# Designing a minibinder for a bacterial TRAM domain-containing protein

The target is a bacterial TRAM domain-containing protein, or possibly one domain of it: MSSNSRPTFTTAQVTLTNQDEWYPLPDIKVGEGCEVVIKSKTGNTGEINVAHDDDDSKNGPFILDNPGDSLSLRIKNTTQIVVSSSVAGQVVEIITEK

The starting minibinder: NFVVLQIVEELDYPPKLVEVLSFSEELLEEYEYERIFRARVLFKGINPKGFPNTADVIARVYWDRDSNGEWYFSDLFIDDLLVTHN

Predicted structure:
Amino acid sequence: MSSNSRPTFTTAQVTLTNQDEWYPLPDIKVGEGCEVVIKSKTGNTGEINVAHDDDDSKNGPFILDNPGDSLSLRIKNTTQIVVSSSVAGQVVEIITEK
Amino acid sequence: NFVVLQIVEELDYPPKLVEVLSFSEELLEEYEYERIFRARVLFKGINPKGFPNTADVIARVYWDRDSNGEWYFSDLFIDDLLVTHN
């Protein structure tokens, strides 16, 4: 008899050590047709800026204004997503389906 | 360590492995033809964008048994990943 139990999602957290610095998300597999969910941790005090790693999107980022705010993106290479905050030590939470 | 390398390679855009700080395995389930371990790795790396980081990874590691009774690595899943950029 063998197990059929396989994990269907991965969780991750990224600490944004320095203020005003753009950090890539960790490279996590995203399943075919699945999204990555990015959330500001409930203990954060600052905003989370979300952008693509190109320079144009960093000029007008998507902003998670409040702790617990989230967004979903359909993107395969999660390292193309970069995040920053004007407050040091903020945490971004991520979940992906495999 | 073979398992550590498999964990790092399971990251879709893997970091450059600099140093393994700790590694542990725990047998979760055992069947006649399958074994499942929980592995935990703490390592320092440099991500593909050049940022040094510390990663704390929890993974499930699957070993299957062939018809000769030999165990072989069959699959790996990342359950949880904590990254601190240094």

Every structure and outcome here reflects how a predictive model sees the interface, and none comes from a laboratory measurement.

1. What happens when L81Y and V83T put hydroxyl-bearing side chains on the binder's fourth strand? The starting design, our initial baseline, has no reliable placement on the target, so Leu81 and Val83 have no known partners. The variant scores below it and is also placed uncertainly, leaving no contacts to explain the result.

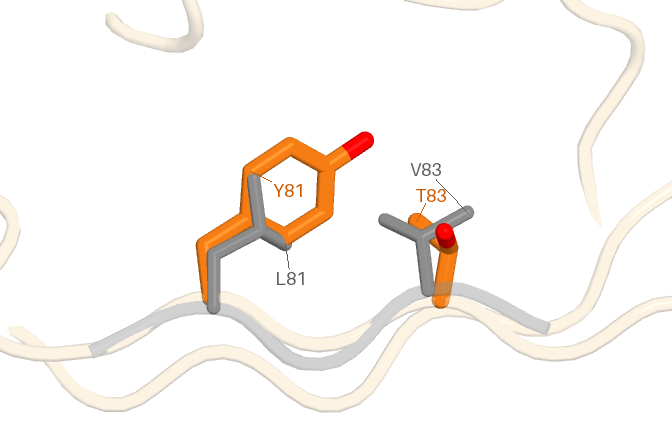
L81Y and V83T, with the old binder laid onto the new pose, old side chains gray and new ones orange; target residues, blue in close-ups, are too distant to appear. Dashes in these pictures mark polar contacts in a single prediction; the text counts only contacts that most of the models share.

2. How does the binder fare with Y13H in a loop and I78Q on the fourth strand? Neither Tyr13 nor Ile78 has an assignable contact. The pair is predicted to be deleterious. Glutamine favors strands less than isoleucine does, but without a dependable pose that explanation is only a guess.

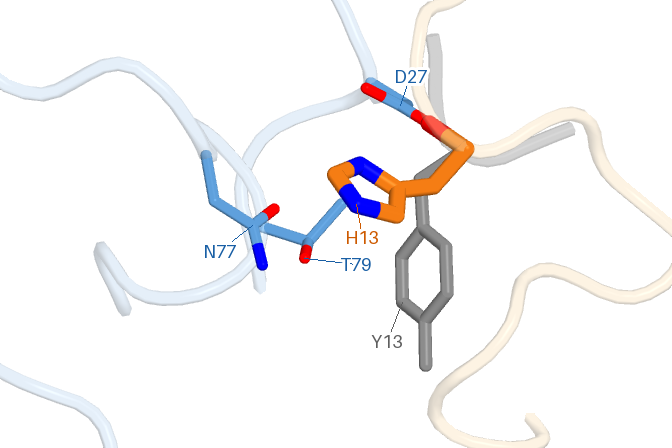
Y13H beside target residues Asp27, Asn77 and Thr79.

3. What about Y62V, D79H and L81W, which remove a ring from the third strand and add rings to the fourth? The partners of binder residues Tyr62, Asp79 and Leu81 are unknown. Computed binding goes down. The complex stays unresolved, and the round cannot separate the three substitutions.

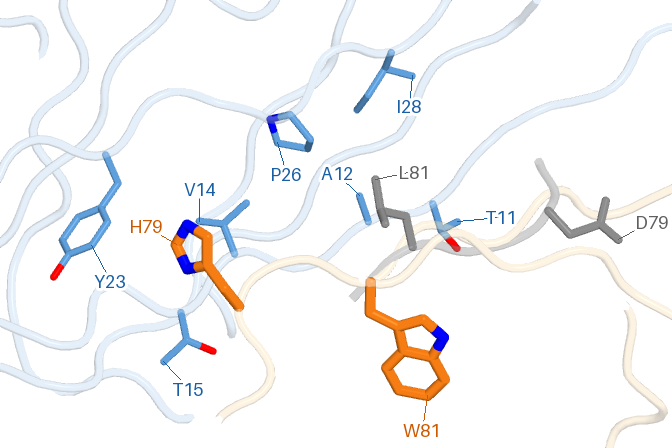
L81W and D79H with target residues including Thr11, Ala12, Val14, Pro26 and Ile28.

4. Does it matter if V83S and H85I shift hydrophobic bulk toward the end of the binder's fourth strand? Val83 and His85 have no defined target neighbors. The change is computed to be unfavorable, and no trustworthy interface emerges to show why.

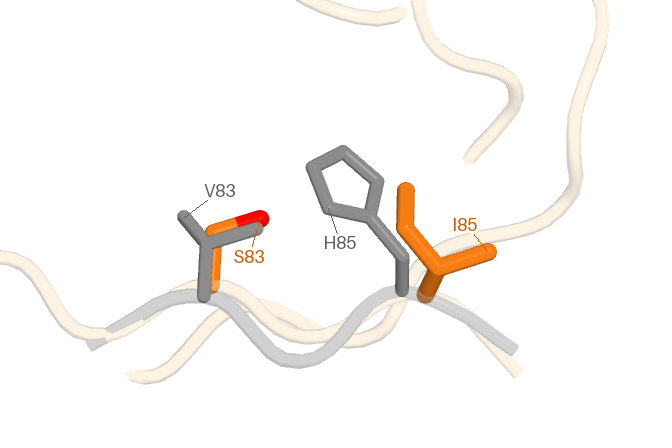
H85I and V83S, with the old binder overlaid on the new pose and no target residue near enough to draw.

5. What follows from L81N and T84P, on the same strand? Nothing firm can be said about what the binder's Leu81 and Thr84 touch. This round scores below the baseline, again without a settled pose. Proline lacks the backbone NH used in strand pairing, which may contribute.

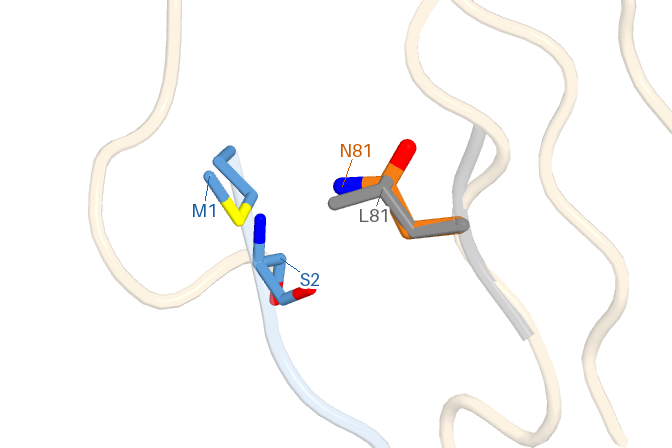
L81N near target Met1 and Ser2, with the old binder superimposed on the new pose.

6. How do I78T and H85R, adding a hydroxyl and a positive charge, affect the binder? Its Ile78 and His85 have no established contacts. The substitutions are predicted to be deleterious. Placement remains doubtful, so the loss cannot be traced to any patch of the target.

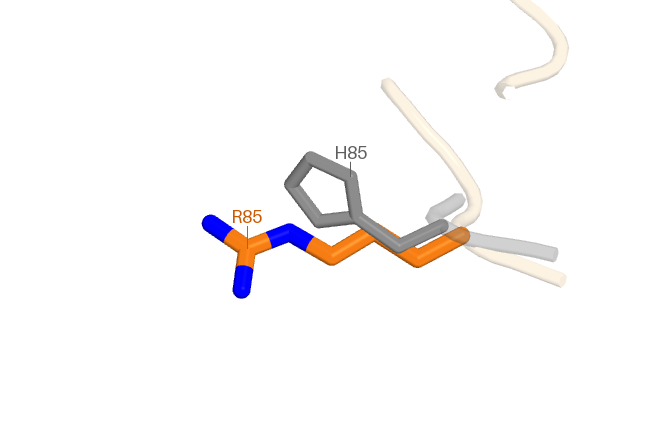
H85R, with the old binder laid onto the new pose and no target residue within drawing distance.

7. What if I78N and D79T make two neighboring binder positions polar but uncharged? Ile78 and Asp79 cannot be matched to target residues. Computed binding falls, and the pose is still uncertain. Asparagine is a poor strand former, a possible cost that this pair does not isolate.

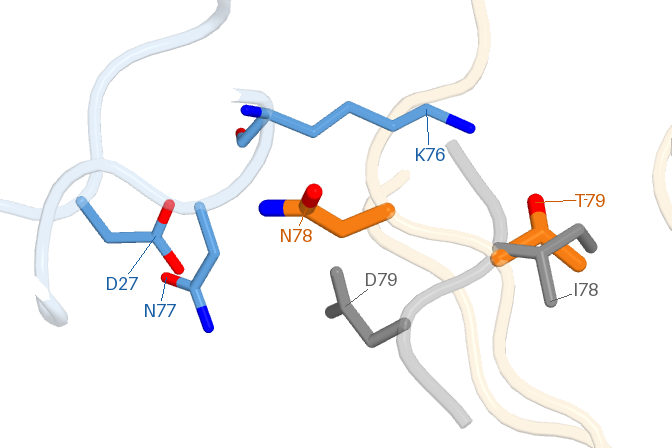
I78N and D79T near target Asp27, Lys76 and Asn77, with the old binder overlaid on the new pose.

8. Where do K49L, I78T and D79N leave the design? They remove charges from a binder loop and the fourth strand, where the partners of Lys49, Ile78 and Asp79 are undetermined. The combination is computed to be unfavorable, with no reliable contacts to account for it.

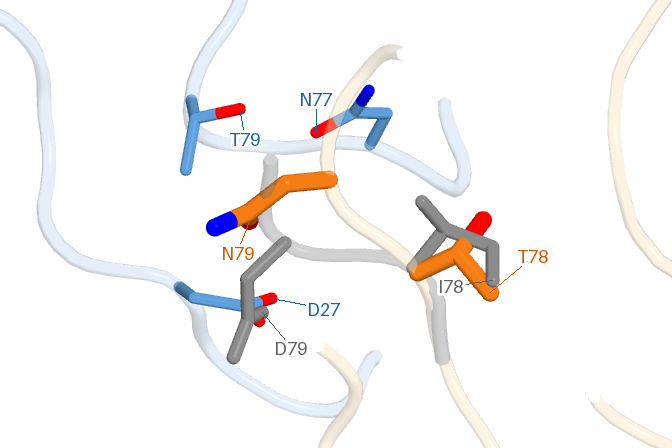
D79N and I78T near target Asp27, Asn77 and Thr79, with the old binder superimposed on the new pose.

9. What comes of combining Y13Q, Y62F and V83D? The binder's Tyr13, Tyr62 and Val83 have no clear target partners. The variant scores below the baseline and finds no convincing position. Aspartate generally suits a strand less well than valine, though either tyrosine substitution could also matter.

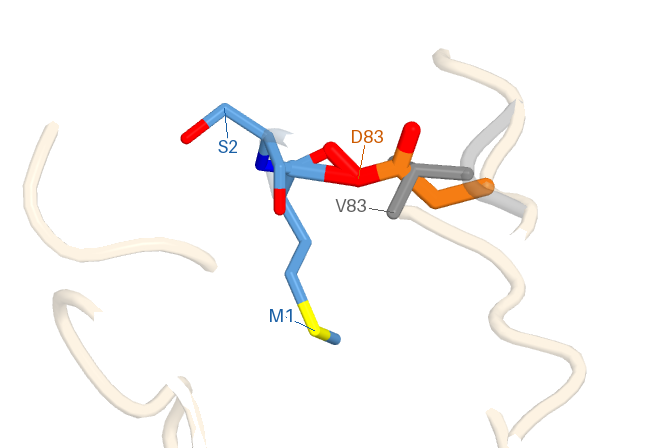
V83D near target Met1 and Ser2, with the old binder laid onto the new pose.

10. How does the prediction respond when K49F and R60L trade positive charges for hydrophobic groups? Lys49, in a binder loop, and Arg60, on its third strand, lack identifiable contacts. Computed binding goes down, for reasons the ambiguous pose does not reveal.

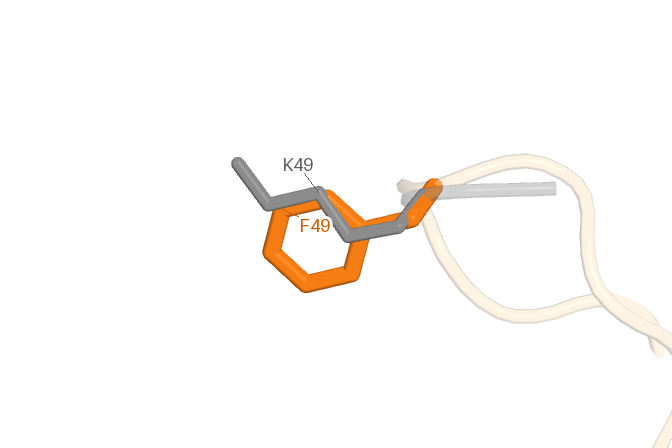
K49F, with the old binder overlaid on the new pose and no target residue close enough to show.

11. What is the effect of E34Q on the binder's second strand, with D79I and V83S on its fourth? The contacts of Glu34, Asp79 and Val83 are unknown. The set is predicted to be deleterious and gives no credible interface to interpret. The starting design remains the baseline.

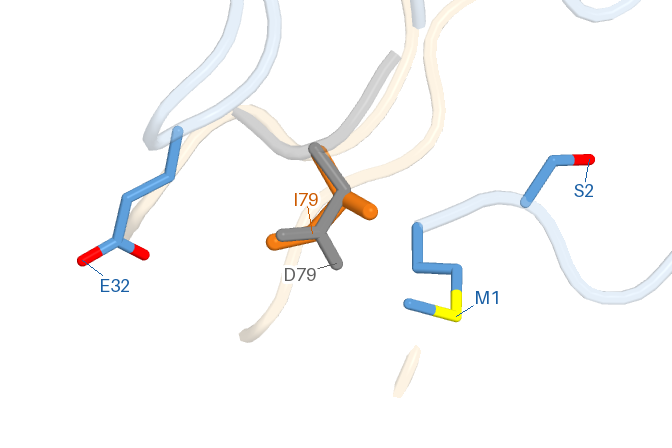
D79I near target Met1, Ser2 and Glu32, with the old binder superimposed on the new pose.

12. What happens when S74D and H85Y alter opposite ends of the binder's fourth strand? Neither Ser74 nor His85 has a known partner. The variant scores far above the baseline and replaces it. A defined interface now appears, with Asp74 forming a salt bridge to target Arg6. Tyr85 rests against target Val14, Tyr23 and Pro24, hydrogen-bonds to the Pro24 backbone, and uses its own backbone to bond with target Thr17. A charge pair at one end and a ring at the other plausibly hold the strand in place, but neither substitution can be credited alone.

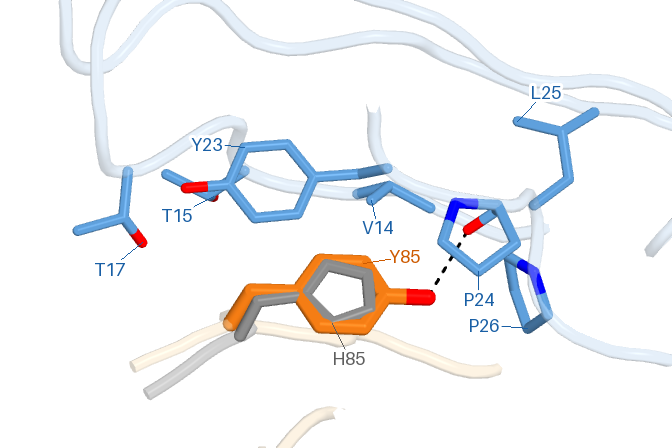
H85Y among target residues including Val14, Thr17, Tyr23 and Pro24.

13. How does this baseline respond to E10K, N47H and N86L? Glu10, on the binder's helix, lies against target Lys29 and forms a salt bridge with it. Asn47 grazes target Pro24, while Asn86 only brushes target Thr17, Asn18 and Tyr23. The round is computed to be unfavorable. His47 now packs against Pro24 and hydrogen-bonds to the backbone of target Leu25, while binder Pro48 and Arg60 reach target Asp27 and Ser5, respectively. However, Lys10 and Leu86 hold no lasting contact. Reversing the charge that faces Lys29 may outweigh the gains.

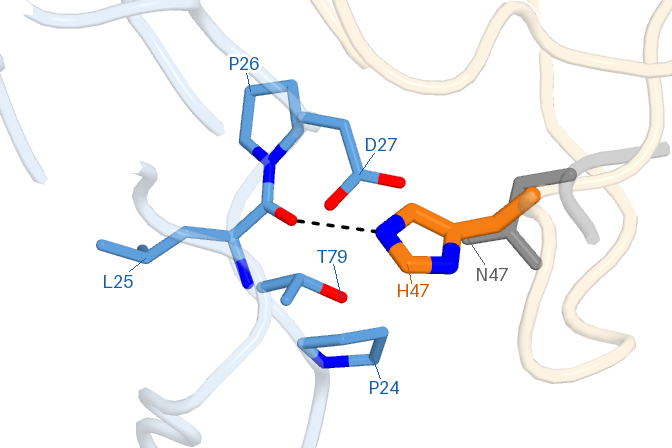
N47H with target Pro24, Leu25, Pro26, Asp27 and Thr79.

14. What do D80N and L81F do in the middle of the binder's fourth strand? Asp80 hydrogen-bonds to target Thr11. Leu81 pairs its backbone with those of target Thr11 and Gln13, and its side chain nestles among target Ala12, Pro26 and Ile28. Computed binding goes down, so the baseline stands. Asn80 adds a bond to the Thr11 backbone, and Phe81 keeps the strand pairing and Pro26 but loses Ala12 and Ile28. A flat ring probably fits this hydrophobic patch less well than branched leucine.

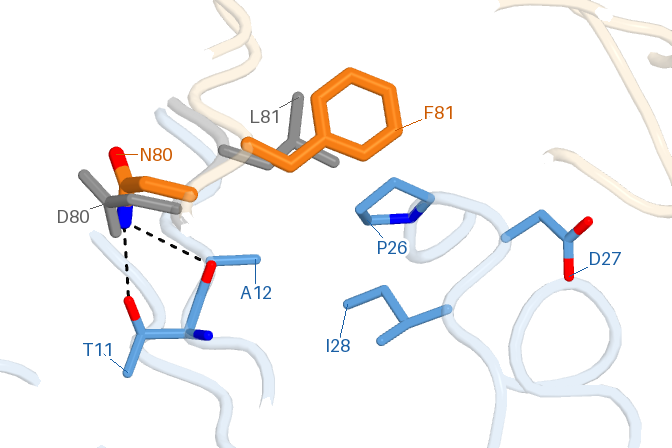
L81F and D80N with target Thr11, Ala12, Pro26, Asp27 and Ile28.

15. What if D80N comes with Y62E instead? Binder Tyr62 lies against target Arg6, and Asp80 bonds to target Thr11. The pair is predicted to be strongly beneficial and joins the baseline. Asn80 keeps that bond and adds one to the Thr11 backbone, as its amide can donate a hydrogen bond where aspartate cannot. Glu62 only skims Arg6, binder Asp74 loses its salt bridge there, and the backbone of binder Glu10 gains a bond to target Lys29. Asn80 may be useful when Leu81 is intact, but it is never tested alone, and these contacts do not fully explain so large a gain.

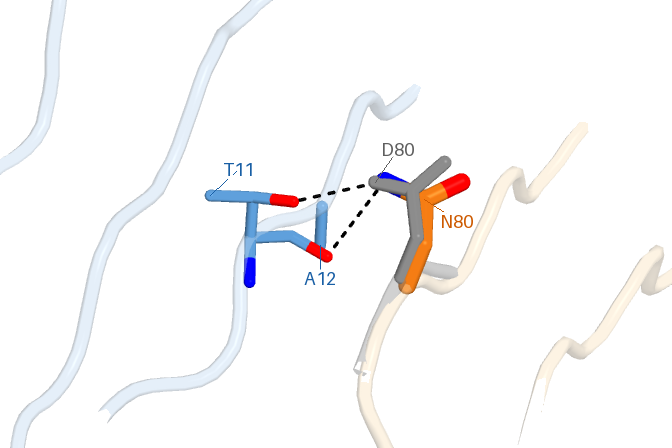
D80N beside target Thr11 and Ala12.

16. How do E62Y and L81E fare together? Binder Glu62 has only a glancing contact with target Arg6, while Leu81 sits among target Ala12, Pro26 and Ile28. The variant scores far below the baseline. Tyr62 regains its packing against Arg6, and Glu81 keeps the backbone pairing but none of leucine's packing. Among other shifts, binder Asp12 and Thr84 lose contact with target Asp27 and Thr15, respectively. The likeliest cost is placing a carboxylate, which prefers water, against a nonpolar patch.

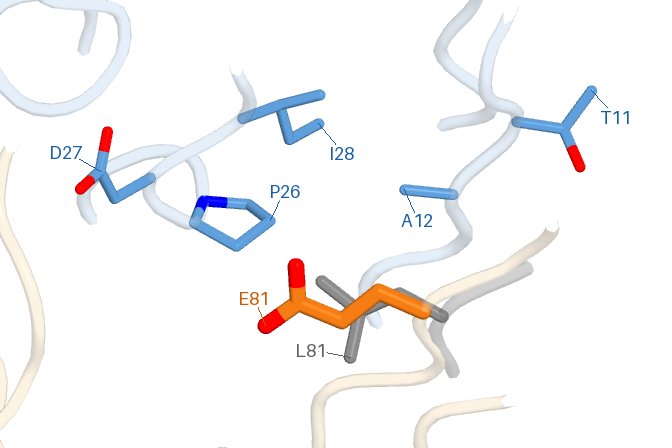
L81E with target Thr11, Ala12, Pro26, Asp27 and Ile28.

17. What happens when L81E is paired with F77I? Binder Phe77 leans on target Arg6, and Leu81 occupies the same nonpolar patch. Computed binding drops sharply, and neither substitution is kept. Ile77 just reaches target Pro7, while Glu81 again retains only its backbone bonds. Binder Glu34 gains a salt bridge to Arg6, but Glu10 loses its backbone bond to target Lys29. With L81E common to two large losses, strand pairing alone seems insufficient at this position.

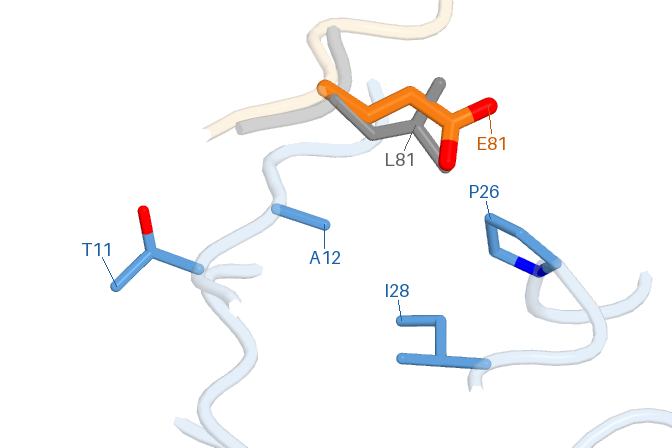
L81E with target Thr11, Ala12, Pro26 and Ile28.

18. What do E62Y, D75E and F77I do around target Arg6? The binder's Glu62 grazes that arginine, Asp75 forms a salt bridge with it, and Phe77 rests against it. The round is computed to be favorable and becomes the baseline. Tyr62 packs against Arg6, Glu75 preserves the salt bridge, and Ile77 contacts both Arg6 and target Thr8. Binder Glu34 and Asp64 gain salt bridges to Arg6, and binder Arg60 bonds to the backbone of target Pro7. The combination probably suits both the arginine's charged tip and its hydrocarbon stem. E62Y and F77I each accompany L81E in a large loss, so their presence here strengthens the suspicion against Glu81.

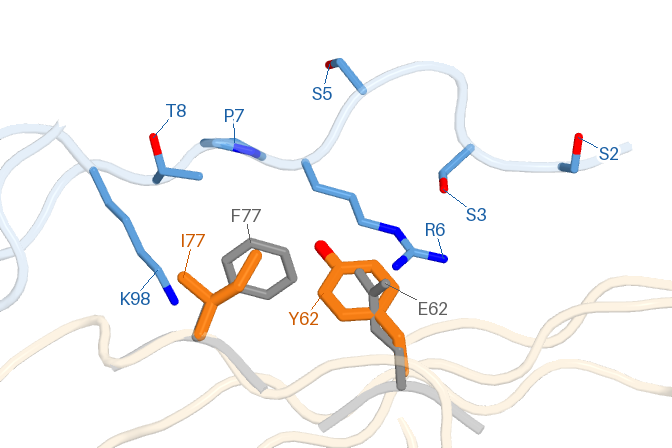
F77I and E62Y with target residues including Ser5, Arg6, Pro7 and Thr8.

The design from round 18 is the best overall. It carries S74D, D75E, F77I, D80N and H85Y, with position 62 back to tyrosine. It scores far above the start, and its interface is predicted with confidence.

Its sequence: NFVVLQIVEELDYPPKLVEVLSFSEELLEEYEYERIFRARVLFKGINPKGFPNTADVIARVYWDRDSNGEWYFDELIIDNLLVTYN

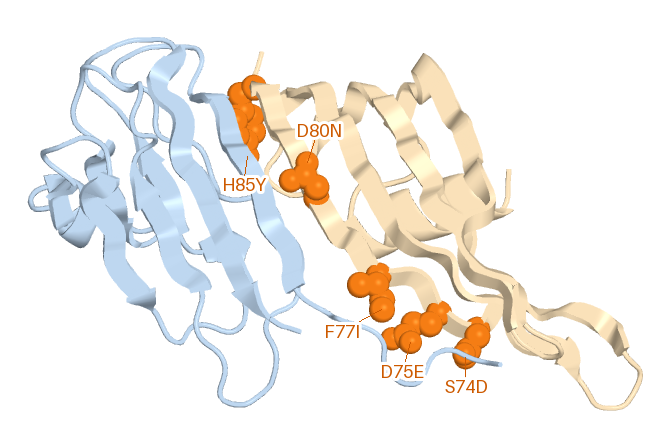
The whole final complex, with the target pale blue, the binder pale orange and side chains that differ from the start as orange spheres.

The predictions favor a binder strand that pairs with the target's strand, using the backbones of binder positions 79, 81, 83 and 85 against target Thr11, Gln13 and Thr15. Along it they favor leucine at 81 for the target's Ala12, Pro26 and Ile28 patch, and tyrosine at 85 for its Val14, Tyr23 and Pro24. Binder Val83 covers target Val14 and Pro26 between them, while an amide at 80 bonds with target Thr11.

Around target Arg6, the favored arrangement combines acidic side chains at binder positions 34, 64, 74 and 75 with packing from Tyr62 and Ile77. Elsewhere, binder Glu10 and Lys49 meet opposite charges on target Lys98 and Asp53, respectively. Because substitutions always come in groups, each individual preference is an inference. The predictions argue most strongly against a negative charge at binder position 81, and more tentatively against an aromatic ring there, a positive charge at 10, or polar replacements for Ile78 and Val83.